Designing a minibinder for a PF04463 family protein

How can a small helical protein cover exposed hydrophobic side chains while satisfying the charges and backbone groups beside them? That is the problem at this site on the target, a PF04463 family protein from Bacillota. All structures and binding outcomes here come from computation, not measurement.

Target sequence: MNILISSCLLGQQCRYDGVVKTYAAVEALLAHEEIHVIPFCPEQGGGLSTPRPAAERRGERVVTAAAVDVTAAYQRGAAEALKLAIRFRCVAALLKEKSPSCGSGAIYDGTFTRTLRAGDGVTAERLKQAGIPVYGESRAAEIMDLLSSHVFTS

Starting binder, 84 residues: SEKKKAKRFLRRFAKNGVLTEKEKKVVIEFLDEVDEDVADLYDLYEFLVNEGGRKARKFFKKKGYSLKFFYRIVERIQRKLLRQ

Here is the predicted structure of the unmutated complex.
């Protein structure tokens, strides 16, 4: 079962702030032999540096607090993530929660006030539109439910 | 043999600058450890992320390399493949 996993969840230094974090739920998931990892960072893959200014999504655009428009970089990263997911037949993605690229179900609202709203990051949206389910790191254990559902029903 | 093909491939591959000499050496050591032959970059990538992935992570950890170092190698190979 091939899973597209955000590189920062695998310990890579690719978060906007350059901080490396450990994710116990992700490590537990990776102990399962059925899980095959396709790593990717859509923000770096779209050409953004690490570290980089924080950005938040405003509709179809992604902007920094200084109003720099970085939409094109986010769109490039989303396209590469989808290309990878298709090429390697990923059945799901495990992406960083709240990110303007990777957030699923909740993202920052573009005001730079730490205010969340319902919605998806650019990459999460693109993958969902292609029928690829997206899980946040807090839901990593739920990916194993796909194995049960996949075996029993399509 | 497939081992000779794998070693020939990795020598040519390293000259293209996709992996550092340290990264190449660790990958070769791993492939020798598990007696696996790869014919090209795509075969190497597929093995590292799919059927060989768990073995690779354990090998790297056993040799004192971080998971970060392993996935950096995987991502460098992936980037090359996506550009082809």
């Amino acid at each position: 079962m091939n899973i597209l996993i955000s590189s920062c969840l695998l310990g890579q230094q690719c978060r906007y702030d350059g901080v490396v974090k450990t994710y116990a739920a992700v490590e537990a998931l990776l102990a399962h032999e059925e899980i095959h990892v396709i790593p990717f960072c859509p923000e770096q893959g779209g050409g953004l540096s690490t570290p980089r200014p924080a950005a938040e999504r405003r509709g179809e655009r992604v902007v920094t607090a200084a109003a720099v428009d970085v939409t094109a970089a986010y769109q490039r990263g989303a396209a590469e993530a989808l290309k990878l997911a298709i090429r390697f037949r990923c059945v799901a993605a495990l992406l960083k929660e709240k990110s303007p690229s990777c957030g699923s179900g909740a993202i920052y609202d573009g005001t730079f006030t730490r205010t969340l709203r319902a919605g998806d990051g650019v990459t999460a949206e693109r993958l969902k539109q292609a029928g690829i389910p997206v899980y946040g790191e807090s839901r990593a254990a739920e990916i194993m439910d796909l194995l049960s559902s996949h075996v029993f029903t399509s | 043999s497939e081992k000779k093909k794998a070693k020939r491939f990795l020598r040519r591959f390293a000259k293209n600058g996709v992996l550092t000499e340290k990264e190449k050496k660790v990958v070769i050591e791993f492939l020798d450890e598990v007696d696996e032959d790869v014919a090209d970059l795509y075969d190497l990538y597929e093995f590292l992320v799919n059927e060989g992935g768990r073995k690779a992570r354990k090998f790297f950890k056993k040799k004192g390399y971080s998971l970060k170092f392993f996935y950096r190698i995987v991502e460098r190979i992936q980037r090359k493949l996506l550009r082809q």

Each mutant is made from, and compared with, the parent sequence, meaning the best design so far. Substitutions are always in the binder, which meets the target through helices 3 and 4.

1. What happens with phenylalanine in place of Leu82, which lies against target Lys83 and Leu84? Result: Predicted binding is about the same, and the parent sequence stays. The ring meets target Arg87 and Phe88 instead, apparently an even trade.

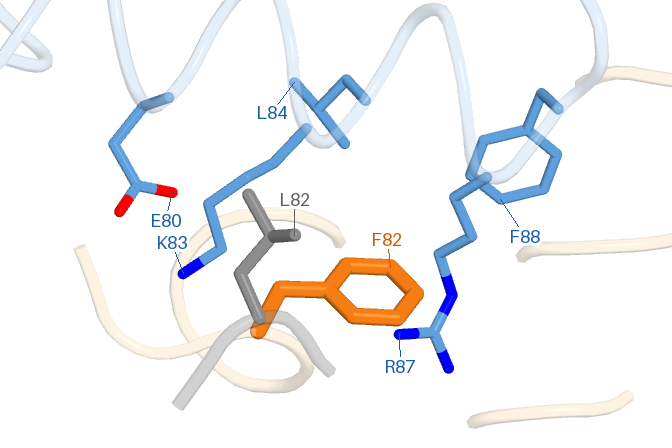
Phenylalanine (orange) in place of Leu82 (gray), with target Lys83, Leu84, Arg87 and Phe88 (blue). Dashes in these pictures mark polar contacts in a single prediction; some don't hold up in repeat predictions, and the text doesn't count them.

2. Binder Leu81 hydrogen-bonds through its backbone to target Arg87. What does tryptophan do in its place? Result: Predicted affinity is higher, and the substitution is kept. The broad indole rests on target Arg87 and Phe88, probably covering them better than leucine can.

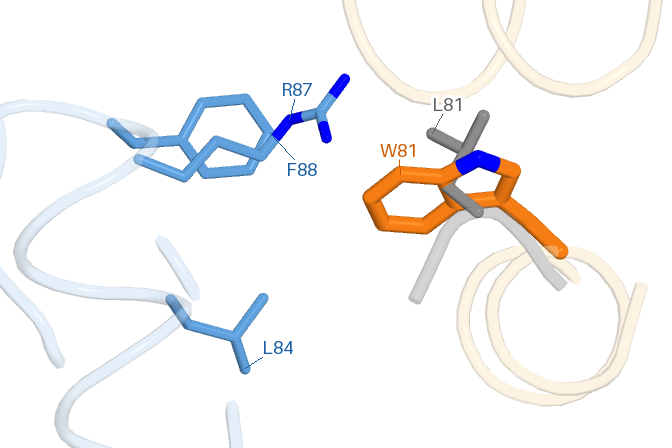
Tryptophan in place of Leu81, with target Leu84, Arg87 and Phe88.

3. What about leucine in place of Phe70, which has no regular target partner, and phenylalanine in place of Glu75, which hydrogen-bonds to target Ser7 and touches Pro39? Result: Predicted affinity is essentially unchanged, so neither is kept. The new ring touches target Ser7, Gln12, Cys14 and Gln44, perhaps offsetting the lost hydrogen bond.

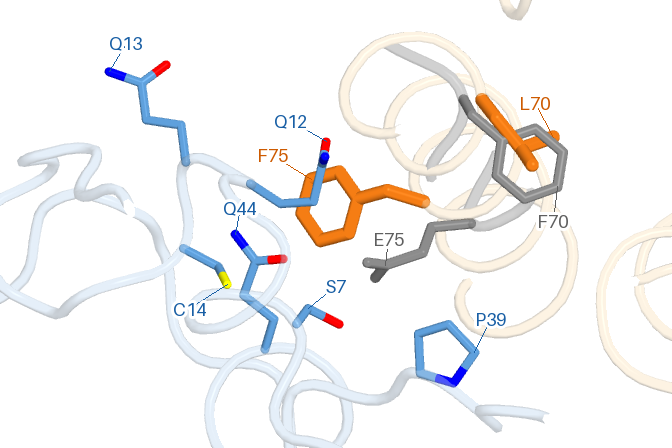
Phenylalanine in place of Glu75 and leucine in place of Phe70, with target Ser7, Gln12 and Pro39.

4. Binder Tyr42 touches target Arg87, while binder Arg57 hydrogen-bonds to the target backbone at Leu30 and Ile35, and Gln78 does so at Pro39. What follows from arginine in place of Tyr42, methionine in place of Arg57 and tyrosine in place of Gln78? Result: The mutant is less likely to bind, by the model, and is dropped. Its placement is too uncertain for contacts to explain why.

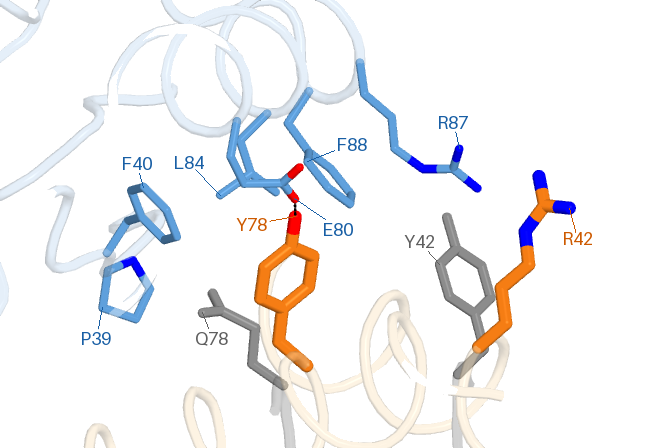
Tyrosine in place of Gln78 and arginine in place of Tyr42, with target Pro39 and Arg87.

5. How does the binder fare with aspartate in place of Asn50, which hydrogen-bonds to target Asn2, and arginine in place of Lys58, which grazes target Glu33? Result: Predicted binding is stronger, and both carry forward. The aspartate hydrogen-bonds to target His36, and the arginine forms a salt bridge with Glu33. That charge pairing plausibly helps, though neither substitution is tested alone.

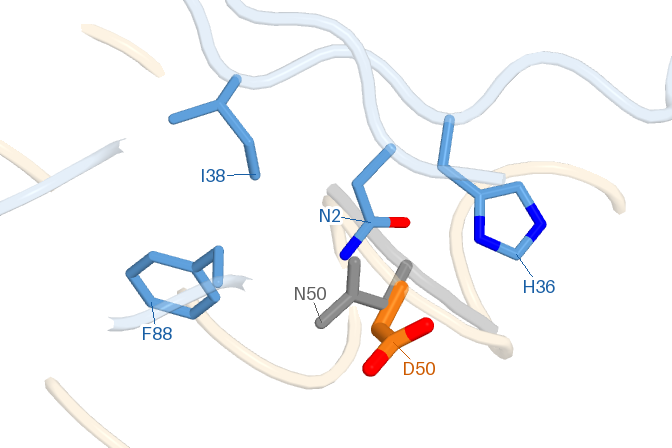
Aspartate in place of Asn50, with target Asn2 and His36.

6. Binder Tyr42 now hydrogen-bonds to target Arg87 and touches Phe88, and binder Gln78 still bonds to the backbone of target Pro39. What of aspartate in place of Tyr42 and glycine in place of Gln78? Result: Predicted affinity is far higher, and this becomes the parent sequence. Neither new residue holds a contact, but binder Tyr45 reaches target Leu84, and binder Glu46 gains a salt bridge to target Arg87 and packing against Phe88. Removing bulk may let helix 3 settle more closely.

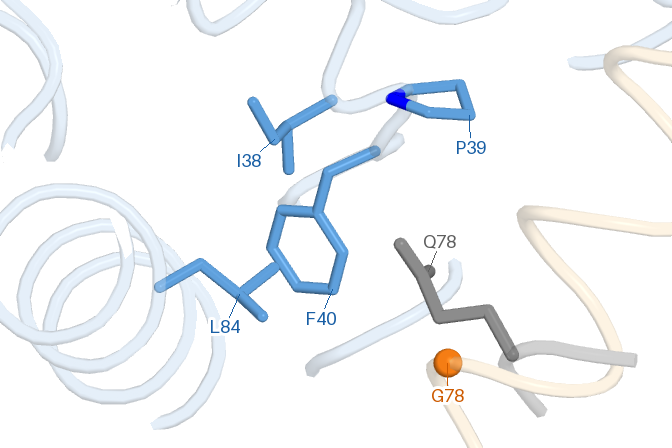
Glycine in place of Gln78, with target Pro39, Phe40 and Leu84.

7. Binder Glu46 pairs with target Arg87, binder Val49 sits against target Ile38 and Phe88, and binder Arg79 hydrogen-bonds to target Gln44. What comes of methionine in place of Glu46, proline in place of Val49 and glutamate in place of Arg79? Result: Predicted binding is far weaker, and the parent sequence stands. Methionine and proline preserve the packing, but the salt bridge and Gln44 bond vanish. These losses may matter, as may proline's tendency to disrupt a helix.

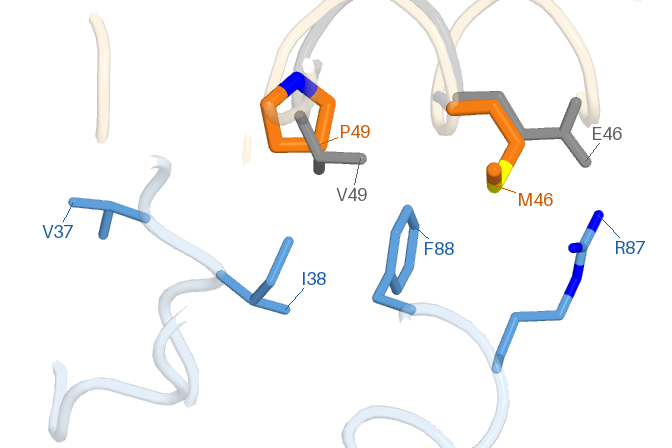
Proline in place of Val49 and methionine in place of Glu46, with target Ile38, Arg87 and Phe88.

8. Binder Glu51 and Gly53 lack lasting contacts, while binder Val74 touches target Pro39. What happens with lysine in place of Glu51, alanine in place of Gly53 and leucine in place of Val74? Result: This mutant is expected to be a stronger binder, and all three are kept. Alanine meets target His36, leucine stays on Pro39 and lysine remains free, while polar contacts shift elsewhere. Closer packing and alanine's preference for helices could both contribute.

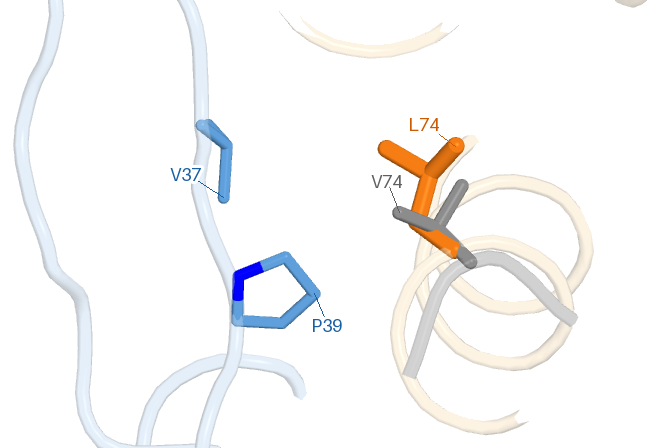
Leucine in place of Val74, with target Val37 and Pro39.

9. What about glycine in place of Arg72, which brushes target Gln12, and methionine in place of Arg79, which hydrogen-bonds to target Gln44? Result: Predicted affinity is higher, and both join the parent sequence. Glycine remains marginal, while methionine lies on target Phe40 and Gly45. A flexible nonpolar chain may suit that patch, although its effect is not isolated.

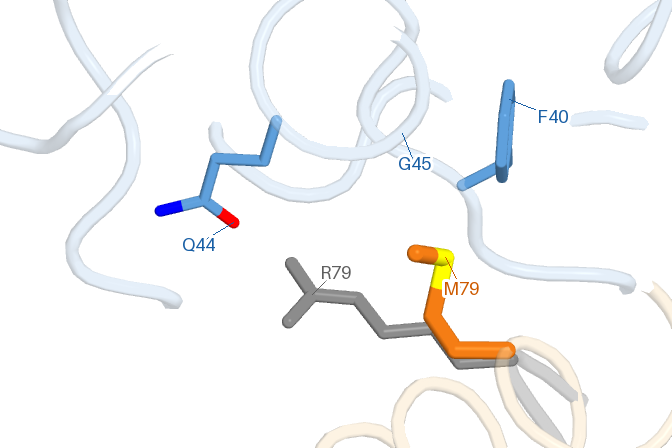
Methionine in place of Arg79, with target Phe40, Gln44 and Gly45.

10. Binder Leu67 skims target Leu30, and binder Arg83 bonds to target Glu80 and the backbone of target Gly45. What do isoleucine in place of Leu67 and phenylalanine in place of Arg83 do? Result: The mutant is expected to be a far weaker binder and is discarded. Isoleucine finds no partner. The ring touches Glu80 but cannot supply arginine's salt bridge or hydrogen bond, a likely cost.

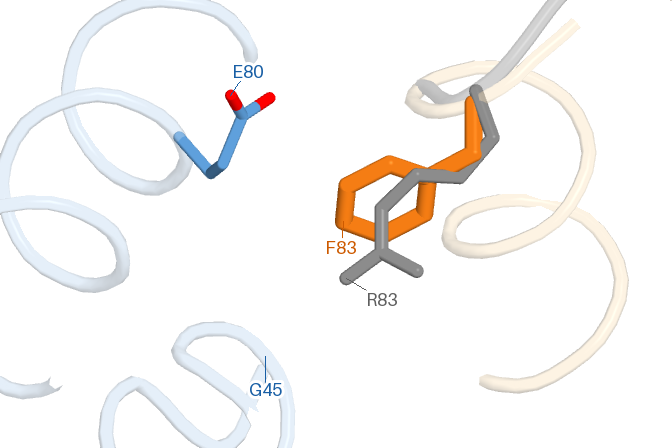
Phenylalanine in place of Arg83, with target Gly45 and Glu80.

11. What is the effect of tyrosine in place of Phe9, a helix 1 residue off the interface? Result: Predicted binding holds level, and the parent sequence is retained. Tyrosine also makes no contact, so its hydroxyl presumably adds nothing.

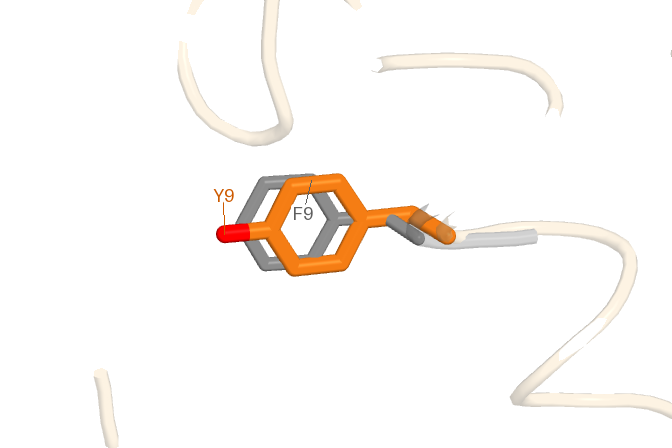
Tyrosine in place of Phe9, with no target residue near enough to draw.

12. Neither Lys15 nor Phe70 of the binder engages the target. What of arginine in place of Lys15 and leucine in place of Phe70? Result: Predicted affinity is much the same, and neither is adopted. Both remain unengaged, and contacts gained elsewhere bring no evident benefit.

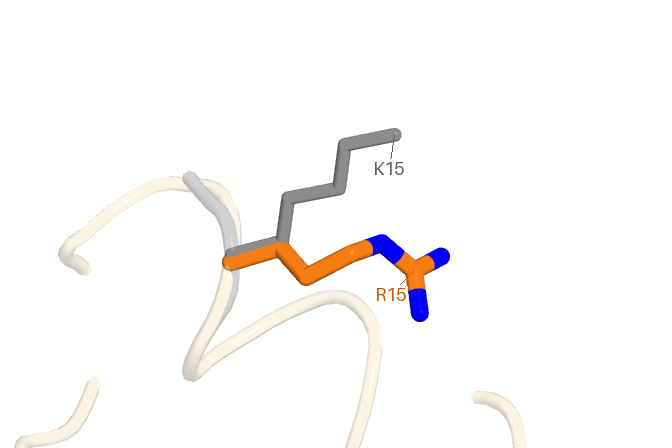
Arginine in place of Lys15, with no target residue near enough to draw.

13. Binder Tyr45 rests on target Leu84 and Phe88, while binder Arg54 grazes target Glu33, Glu34 and His36. How do tryptophan in place of Tyr45 and phenylalanine in place of Arg54 fare? Result: Predicted affinity is far lower, so both are dropped. Tryptophan keeps Phe88 but loses Leu84, and phenylalanine meets Glu33. The larger ring may fit poorly, and losing a positive charge beside acidic residues may also hurt.

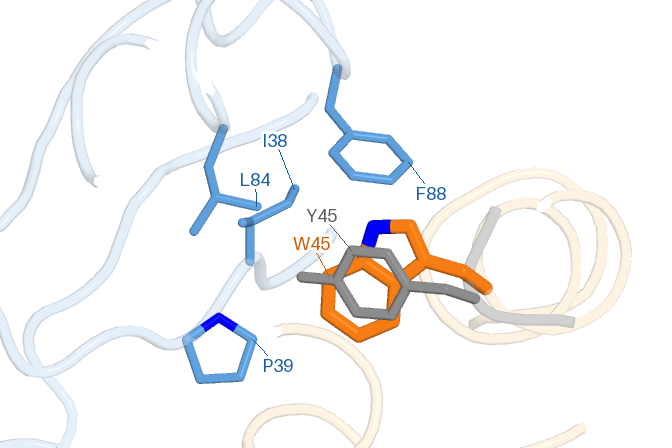
Tryptophan in place of Tyr45, with target Leu84 and Phe88.

14. What follows from glutamate in place of Lys22, which has no target partner on helix 2? Result: The mutant is about as likely to bind, by the model, and is not kept. The reversed charge probably lies too far away to matter, although binder Arg54 gains a salt bridge to target Glu33.

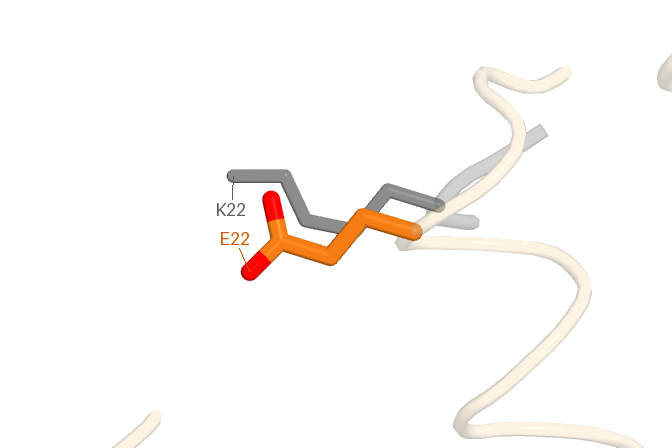
Glutamate in place of Lys22, with no target residue near enough to draw.

15. Binder Arg57 hydrogen-bonds to the backbone of target Leu30, binder Glu75 bonds to target Ser7, and binder Leu82 touches target Phe40, Glu80 and Leu84. What about serine in place of Arg57, methionine in place of Glu75 and glutamine in place of Leu82? Result: Predicted binding is much weaker, and none carries forward. Serine loses contact, methionine touches target Ser7 and Gln12 without bonding, and glutamine keeps leucine's neighbours. Lost hydrogen bonds and an amide on a largely hydrophobic patch are plausible causes.

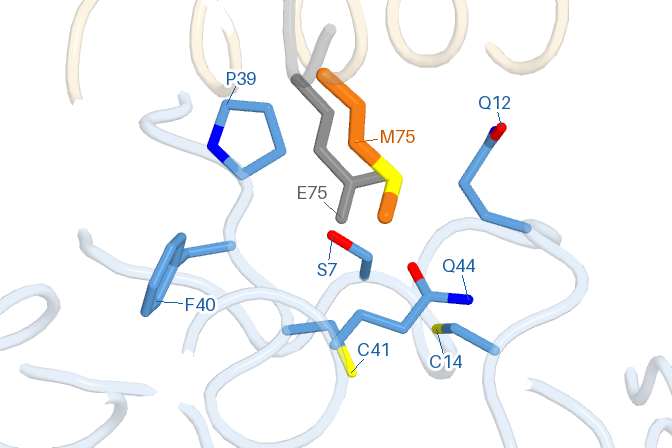
Methionine in place of Glu75, with target Ser7, Gln12 and Pro39.

16. What happens with lysine in place of Glu46, the salt-bridge partner of target Arg87, and alanine in place of Val49, which touches target Ile38 and Phe88? Result: Predicted affinity is lower, and the parent sequence stays. Lysine puts a positive charge near Arg87, and alanine no longer reaches Ile38. Either could be responsible, with new salt bridges elsewhere perhaps softening the loss.

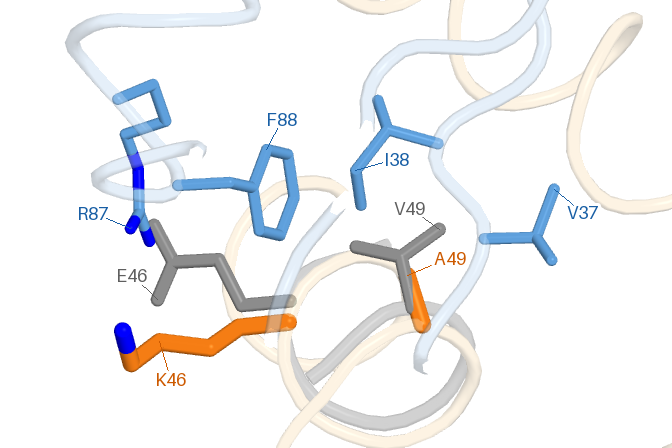
Alanine in place of Val49 and lysine in place of Glu46, with target Ile38, Arg87 and Phe88.

17. What comes of asparagine in place of Lys25, leucine in place of Phe70 and lysine in place of Arg76, all positions without persistent target contacts? Result: Predicted binding is about unchanged, and none is kept. The replacements also leave the target untouched, which probably explains it.

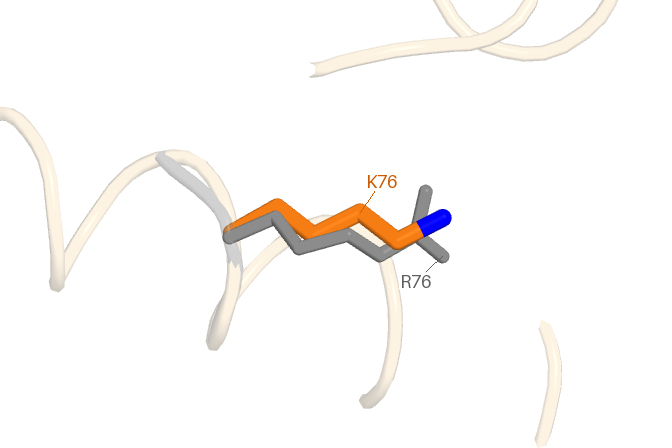
Lysine in place of Arg76, with no target residue near enough to draw.

The best design is mutant 9, carrying Asp42, Asp50, Lys51, Ala53, Arg58, Gly72, Leu74, Gly78, Met79 and Trp81. Its predicted affinity is far higher than the starting binder's, and its interface is modelled with confidence.

Final sequence: SEKKKAKRFLRRFAKNGVLTEKEKKVVIEFLDEVDEDVADLDDLYEFLVDKGARKARRFFKKKGYSLKFFYGILERIGMKWLRQ

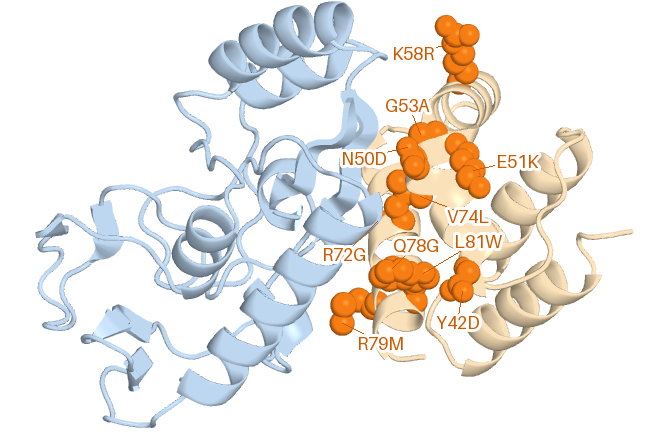
The final complex, with the target pale blue, the binder pale orange and side chains that differ from the start as orange spheres.

The predictions favor hydrophobic cover over target Ile38, Pro39, Phe40, Leu84 and Phe88, supplied by binder Tyr45, Val49, Leu74, Met79, Trp81 and Leu82, with binder Tyr71 on target Leu10 and Val37. Only tryptophan at 81 shows its benefit in isolation. Small residues at binder positions 42, 53 and 78 appear to help the fit.

Around that core, they favor complementary charges: binder Glu46 for target Arg87, binder Arg58 for target Glu33, and binder Arg83 for target Glu80. Binder Arg57 and Arg83 also donate hydrogen bonds to the target backbone. Judging from combined substitutions, the changes to avoid are removing the charges at 46, 57 or 83, proline or alanine at 49, tryptophan at 45 with phenylalanine at 54, and possibly a polar residue at 82. Mutants altered only away from the interface leave predicted binding about where it is.